# Design review of a minibinder against alpha-ketoglutarate-dependent 2,4-dichlorophenoxyacetate dioxygenase

Target sequence, from the Pseudomonadota enzyme: MVCQSRYNGGLFNLMSLQSELFGSLTITPVHPQIGAEVRGVDLSNELPEEVIGVLQALWMAHLVLVFPDQPISDEQHITFGRYFGDLEKHPSRAHRSARNEEIYRVSNVSEAGIIIPPIDTAWQYINLSWLWHTDSSFRQVPSKGSILHGIQTTAEGGNTRFANMYAAYEGLPNKTRSQIDGLWVFHHHDFIIKQSAELSTKKDKGDYETLPPARHPLVQVHPVTGRRSLFLSPHTMVGIENMPEKTGRALLDELISHSVQPEYVYTHIWSNDDILMWDNRCTMHSVEPFDNVNIPRVMHRVTLIGENHPVPV

Starting binder, 70 residues: MSEEQKKLLNKKIDEMKQYLIDNPHLTQTDVQKDKMREVVLDFAISLAIEFGLTQKTFIDIIDYLNKFVD

This is the structural model for those sequences.
Amino acid sequence: MVCQSRYNGGLFNLMSLQSELFGSLTITPVHPQIGAEVRGVDLSNELPEEVIGVLQALWMAHLVLVFPDQPISDEQHITFGRYFGDLEKHPSRAHRSARNEEIYRVSNVSEAGIIIPPIDTAWQYINLSWLWHTDSSFRQVPSKGSILHGIQTTAEGGNTRFANMYAAYEGLPNKTRSQIDGLWVFHHHDFIIKQSAELSTKKDKGDYETLPPARHPLVQVHPVTGRRSLFLSPHTMVGIENMPEKTGRALLDELISHSVQPEYVYTHIWSNDDILMWDNRCTMHSVEPFDNVNIPRVMHRVTLIGENHPVPV
Amino acid sequence: MSEEQKKLLNKKIDEMKQYLIDNPHLTQTDVQKDKMREVVLDFAISLAIEFGLTQKTFIDIIDYLNKFVD
């Protein structure tokens, strides 16, 4: 009987964590199935190993962590990211911080403080994030996760949505799960280009033009939790291996539509100095449109290098 | 962590291990196994909070206990 009460596995509806080791953390779920707000930690400080351990544990449980009111520097942002793994250095100068190679600017504003005009290719690539996607799905090893700092946020639009791909998988009928567990999907960066009419007419497609297609399982096993999730990226999914094109597209479209239902989706409304951390191995995300011609939006991101190829069932 | 805390931690892990061994009916299907992995995760989170576990120890506990789910 002791094990039943200890291990019933229910939702943490409202949670305050108090410990002599790390003081008082307030954990507030932001959706029944995905996301938690964490208060009581100052990310500008060096953090004790025990605090980092609890944050990792909460990250595995909630997939997305939100830390409000964290006016940290890029250097402190990098230091925080390094607690959880090695950081990517961004190859494109258009998006990379001139000062810190690990900072990717998700910004319609240049470092000089000027809104980037729509004709600029940098503006066009940033707007591809309006499509649902999993980051780096066109690479052999996708990123582990990302940590995003809302430096200058918008009053309307620009929300970030996250889908719990564990819950989406678990919500499928048993017959559907059996049919898809063994399937593989081809991902290619050129698929992204075809979804942008202006980019698809450009001759110079940048550093990713020559990347081979990546082959990933449709259902992946998380390397820490051992749980199964749908691996979808509408952004890059060319087709299902060994399946007729029309049949494969119909199945992928059905799985995408299922996965973005409100019961699986948290929508984050940004305030300045929000820090948002998500697990790329079990989520999809998208950015809601905003007036990106007239209204500045400045976000800085560090990206955790992927440690594992997606593992099939 | 004191020796007394280490003994309490190991006792709790052994209790969860024994619970998994004693209840094979809860892990017969893939859906049941996935639900039990979620229980193991929640249990490991509670240990991380109570004992201040490092990232490595947290992962090691999950890896260890999930062997008894599979």

The site has a largely nonpolar centre, formed by the target's helical residues A57, M60 and A61, with L17 and the P223 to T225 loop nearby. Target R227 and R228 form a charged flank, while E49, I52, Q56 and Y83 form another edge.

In the starting binder, helix 2 lays L41, I45 and I49 along the nonpolar surface, and its D30 and E38 make salt bridges to target R228 and R227, respectively. Helix 3 adds Q55 and F58, and helix 1 meets target C3 through Y19. All structures and binding outcomes here come from computation, with none measured experimentally. Each variant is made from, and compared with, the current lead, meaning the best design up to that point.

1. D63H replaces a helix 3 aspartate that has no stable contact with the target. The change is predicted to strengthen binding, and the variant becomes the current lead. The histidine hydrogen-bonds to the backbone of target P223. That bond may help, but so may simply removing a negative charge near the loop's backbone carbonyls.

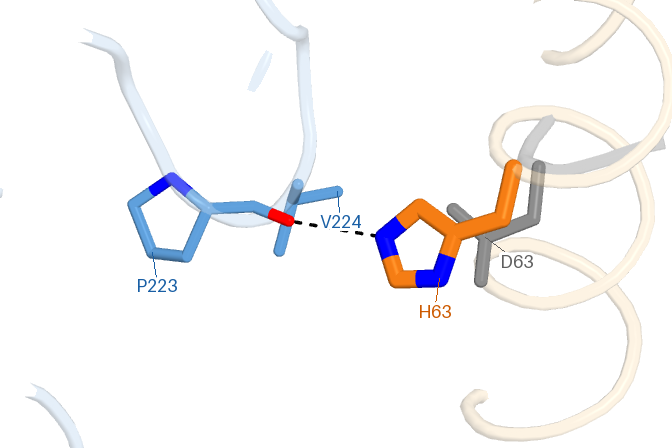
D63H beside target P223 and V224, with the old side chain gray, the new one orange and target residues blue. Throughout, dashed lines are the polar contacts of just the one model drawn; a bond that most other predictions lack is treated as absent in the text.

2. D42E+H63K alters a helix 2 aspartate that pairs with target R6 and rests against Y7, along with the histidine bonded to target P223. This variant ranks worse and is set aside. Binder E42 touches target L11 in place of the earlier partners, and binder K63 only grazes P223. The longer acid may fit poorly beside the arginine, though this pair alone cannot assign the loss.

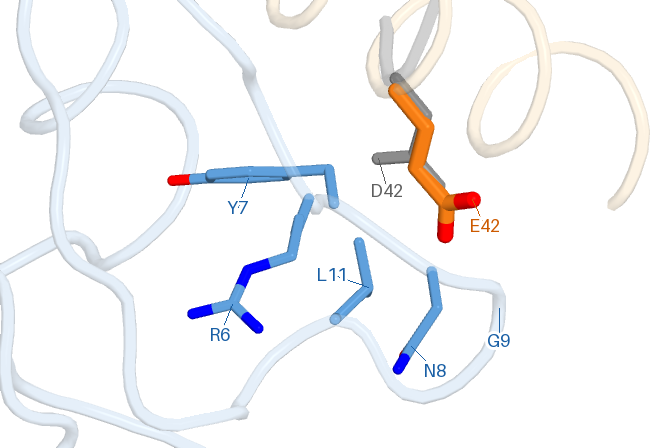
D42E with target R6, Y7, N8 and L11.

3. L41V shortens a helix 2 side chain that lies against target T225. Predicted binding is essentially unchanged, so the current lead keeps its leucine. Valine still reaches T225, which suggests that the extra length is dispensable. Elsewhere, binder D34 loses a salt bridge to target R228 and comes near the like-charged E170.

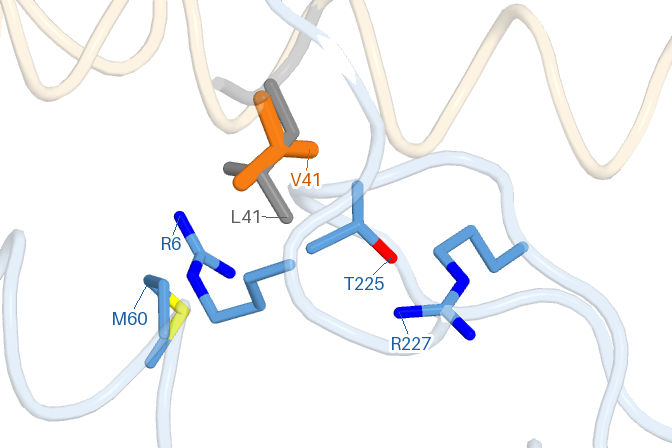
L41V with target R6, M60, T225 and R227.

4. G52K+H63S changes a loop glycine that skims target F22 and E50, and the histidine that bonds to target P223. The variant scores far below the current lead and is dropped. Binder K52 lies against target E50, S63 has no lasting contact, and binder I49 shifts from target L17 to F22. Glycine allows backbone angles that lysine disfavors, so strain in the loop is a plausible cause, but the serine may share responsibility.

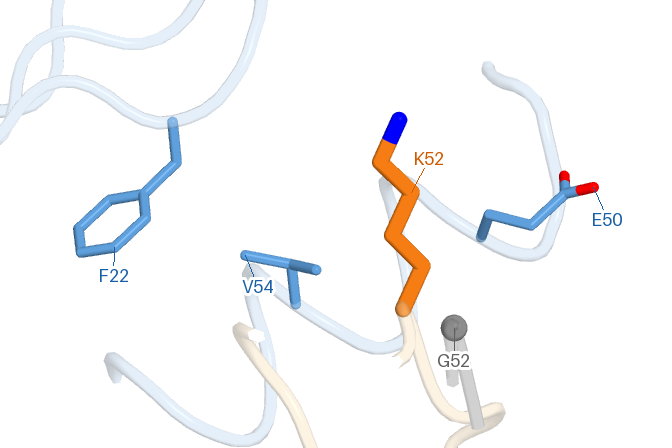
G52K with target F22, E50 and V54.

5. Q55S acts on a helix 3 glutamine that contacts target I52 and Q56 and hydrogen-bonds to the backbone of Y83. It is predicted to weaken binding, and glutamine stays. Serine retains only the contact with Q56. It is probably too short to cover I52 or bring its polar group to the Y83 backbone.

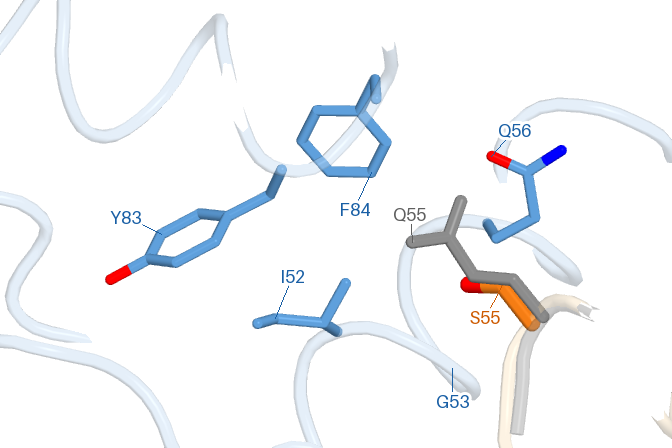
Q55S with target I52, Q56 and Y83.

6. L41V+I45A trims neighboring turns of helix 2, where the leucine touches target T225 and the isoleucine touches target A61. The pair ranks better and joins D63H in the current lead. Binder V41 now contacts target M60, A61 and T225, while A45 sits against target A57. Further along the helix, V31 gains contact with target R177. Since L41V alone made no difference, the gain appears to need I45A, by itself or together with valine. Replacing a beta-branched residue with helix-favoring alanine may let the helix settle more comfortably on the target.

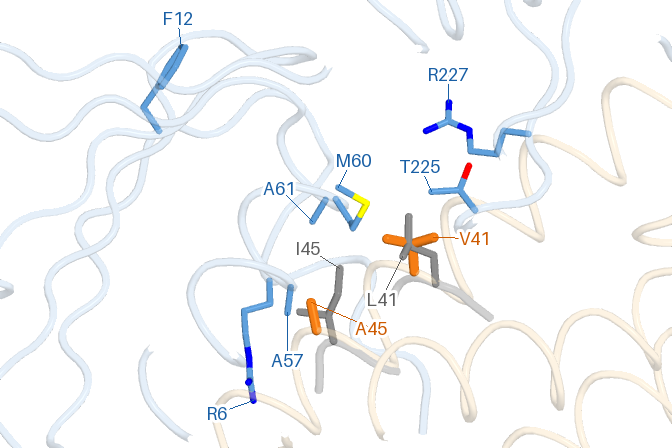
L41V+I45A with target A57, M60, A61 and T225.

7. E38L removes a helix 2 glutamate that forms a salt bridge with target R227 but also lies near the acidic E170. The variant ranks level with the current lead and is not kept. Leucine still leans on R227, and binder D34 picks up a salt bridge to target R177. Reduced repulsion and the new pairing may offset the lost attraction.

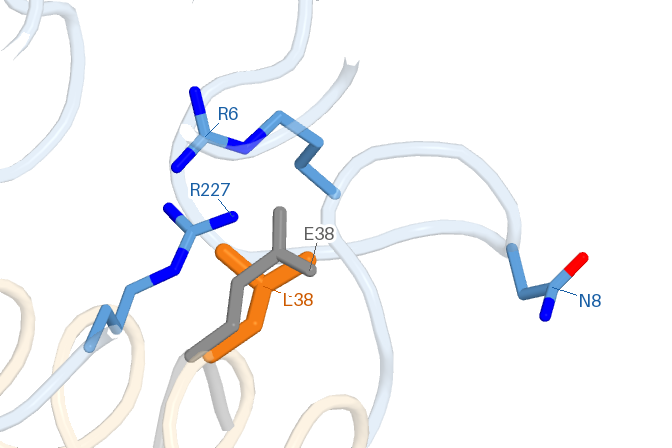
E38L with target R6, N8 and R227.

8. V31I enlarges the helix 2 valine that rests on target R177. There is no clear change in predicted binding, and valine remains. Isoleucine reaches target E170 as well as R177, but a little more nonpolar contact with charged side chains probably offers little benefit.

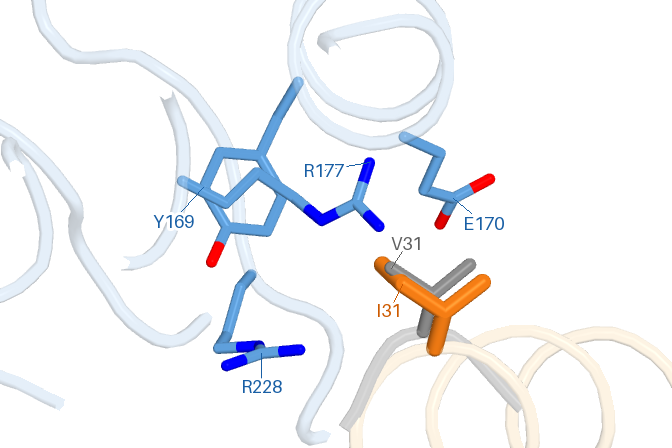
V31I with target Y169, E170, R177 and R228.

9. T54H replaces a threonine in the loop before helix 3, where it touches target E49. The two designs score about the same, so the current lead stands. Histidine hydrogen-bonds to E49 and also contacts target E50. At this polar edge, the new bond may merely replace one made with water.

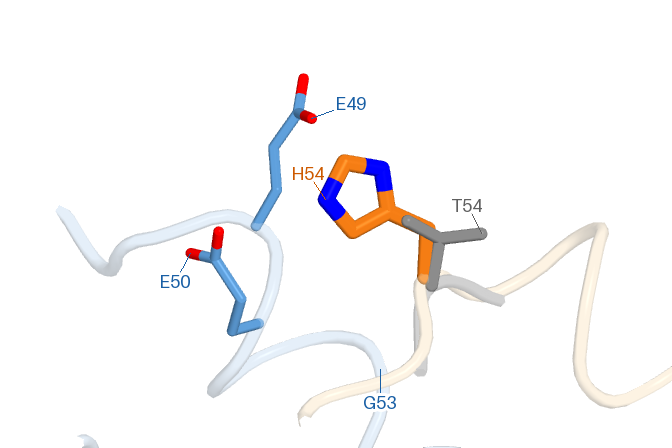
T54H with target E49, E50 and G53.

10. P24K changes a proline in the loop after helix 1 that makes no persistent contact with the target. The ranking hardly moves, and proline is retained. Lysine finds no partner either, as expected for a position away from the interface.

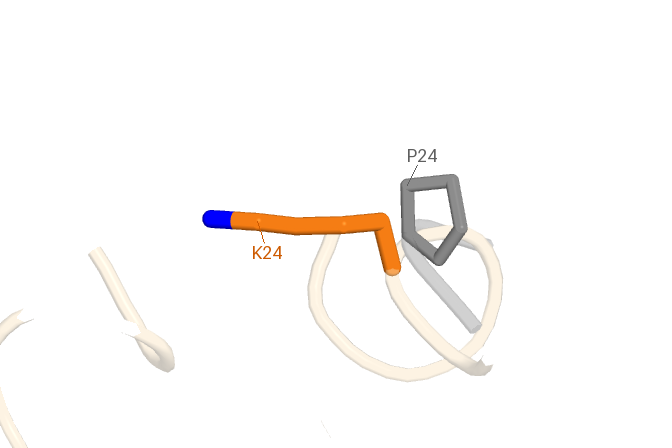
P24K, with no target residue near enough to be drawn.

11. I59V takes a methyl group from a helix 3 residue that contacts target Q56 and V224. Predicted binding holds steady, and the change is not carried forward. Valine keeps V224 and gives up Q56, suggesting that the latter contact contributes little.

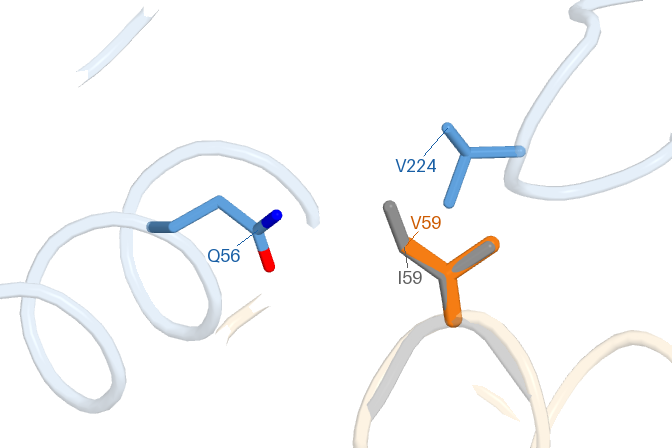
I59V with target Q56 and V224.

12. D34L replaces a helix 2 aspartate that makes a salt bridge and a backbone hydrogen bond to target R228, while lying against the like-charged E170. The variant ranks alongside the current lead without displacing it. Leucine contacts target Y169, E170, R177 and R228, and binder D30 loses its own salt bridge to R228. Wider packing and less repulsion seem to balance the lost polar bonds.

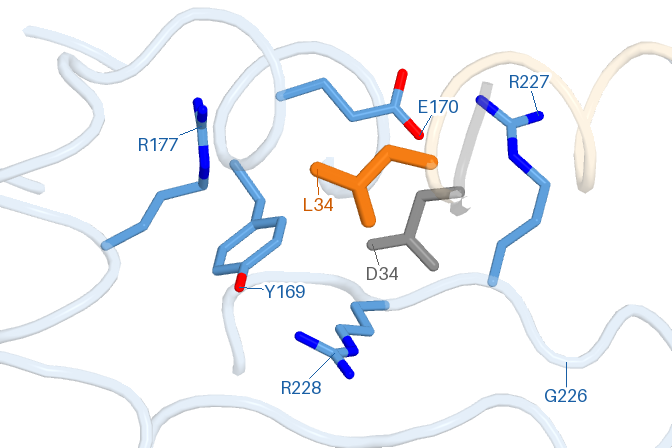
D34L with target Y169, E170, R177 and R228.

13. E38D shortens the helix 2 acid that pairs with target R227 near E170. It is predicted to leave binding much as it was, so glutamate stays. Aspartate preserves the salt bridge, perhaps because the flexible arginine can accommodate either length.

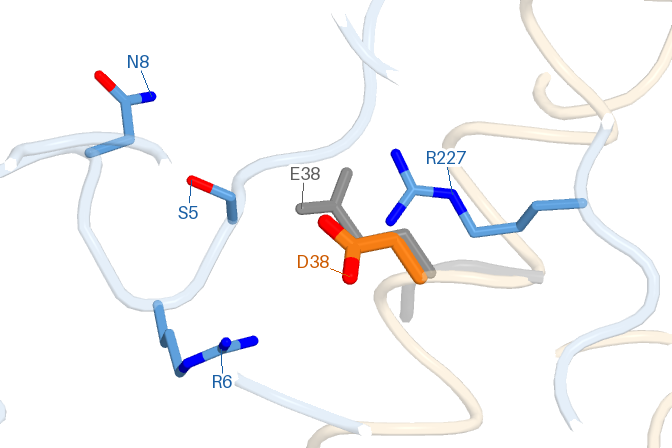
E38D with target R6, N8 and R227.

14. I49F puts an aromatic ring late in helix 2, where isoleucine touches target Y7 and L17. The result is about even with the current lead, which is retained. Phenylalanine leaves Y7 and contacts a nonpolar cluster of target L17, F22, I27, V54 and L58. The contacts do not explain why this broader packing brings no gain.

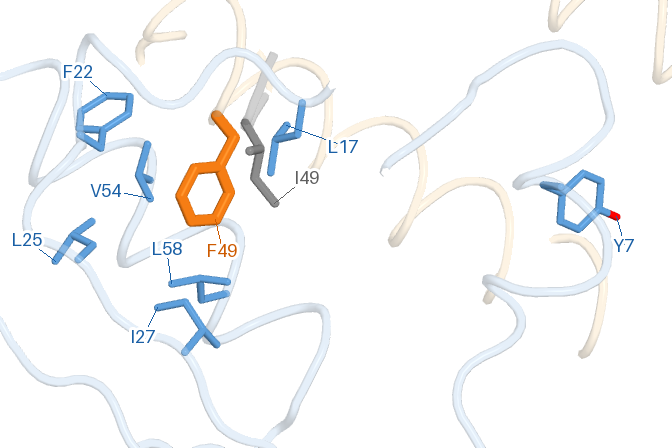
I49F with target Y7, L17, F22, I27, V54 and L58.

15. V31L+A45L enlarges two helix 2 residues, which contact target R177 and A57, respectively. The variant scores neither clearly above nor below the current lead, and neither change is adopted. Binder L31 adds target E170, and binder L45 adds target L58. Position 45 can apparently hold a larger residue, so the earlier gain may reflect the removal of isoleucine's beta branch more than a need for small size.

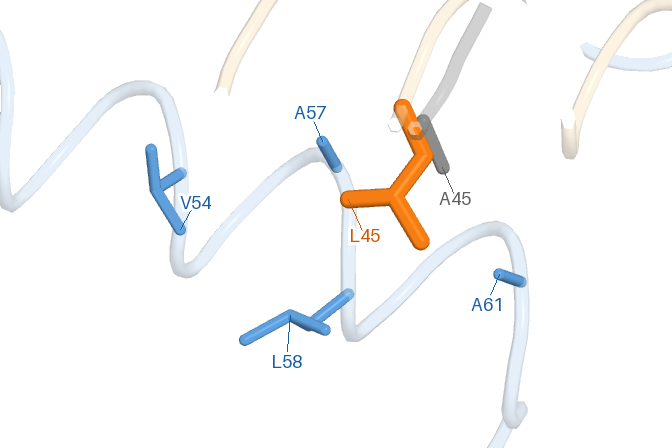
A45L with target V54, A57, L58 and A61.

16. S46D introduces a charge at a helix 2 serine with no regular partner on the target. It has no appreciable effect on the ranking, and serine stays. Aspartate only brushes target L11 and probably remains solvated enough for its charge to matter little.

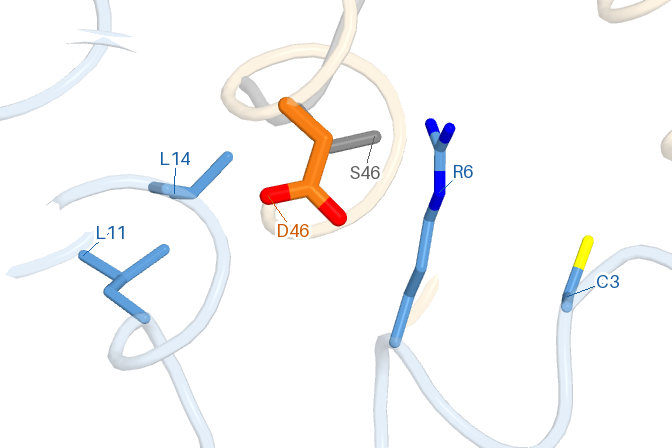
S46D with target C3, R6, L11 and L14.

17. S46D+H63K changes that same unengaged serine together with the helix 3 histidine bonded to the backbone of target P223. The pair ranks about equal to the current lead and is not taken up. Binder D46 makes no stable contact, and K63 scarcely reaches P223. The histidine's hydrogen bond therefore looks dispensable, and the benefit of D63H may lie in removing aspartate. This also points to D42E as the likelier liability in variant 2, although the lead has changed since then.

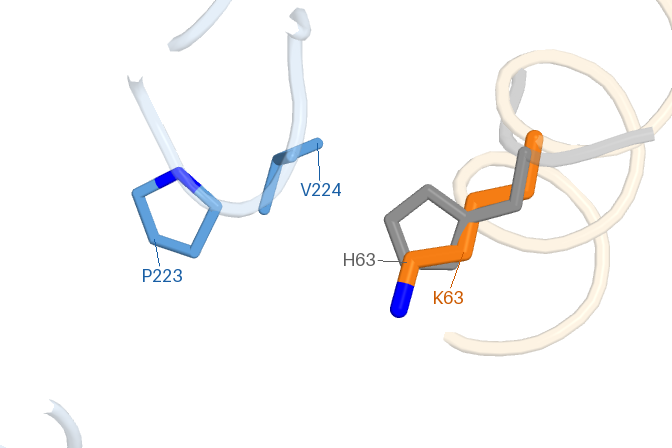
H63K with target P223 and V224.

The best design overall is variant 6, which carries L41V+I45A+D63H. It ranks far better than the start, and its interface is predicted with confidence.

Final sequence: MSEEQKKLLNKKIDEMKQYLIDNPHLTQTDVQKDKMREVVVDFAASLAIEFGLTQKTFIDIIHYLNKFVD

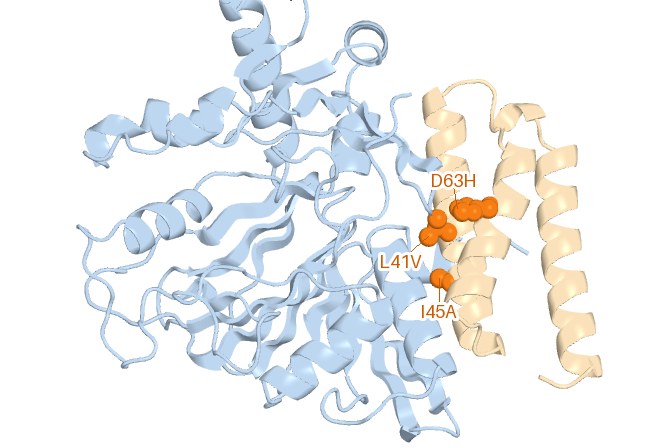
The final complex, with the target pale blue, the binder pale orange and the side chains changed by L41V+I45A+D63H shown as orange spheres.

The predictions favor a binder whose helix 2 presents a nonpolar face to target A57, M60, A61 and T225. Valine at binder position 41 with alanine at 45 suits this surface, and leucine at 45 also appears acceptable. Position 49 takes either isoleucine or phenylalanine against target L17. On helix 3, the modelled interface favors a long polar glutamine at 55 to reach the backbone of target Y83, and histidine over aspartate at 63, with lysine apparently tolerated. Binder F58, I59 and I62 extend the nonpolar face over target A57, M60 and V224, though only 59 is varied here.

The charged flank is more permissive: binder positions 34 and 38 each accept an acid or leucine near target R228 and R227, and extra contacts from 31 or 54 bring no predicted gain. The predictions argue against shortening binder Q55 to serine and against the original L41 and I45 pairing. They also favor keeping aspartate at 42 and glycine at 52, with the caution that both preferences are inferred from variants that also change position 63.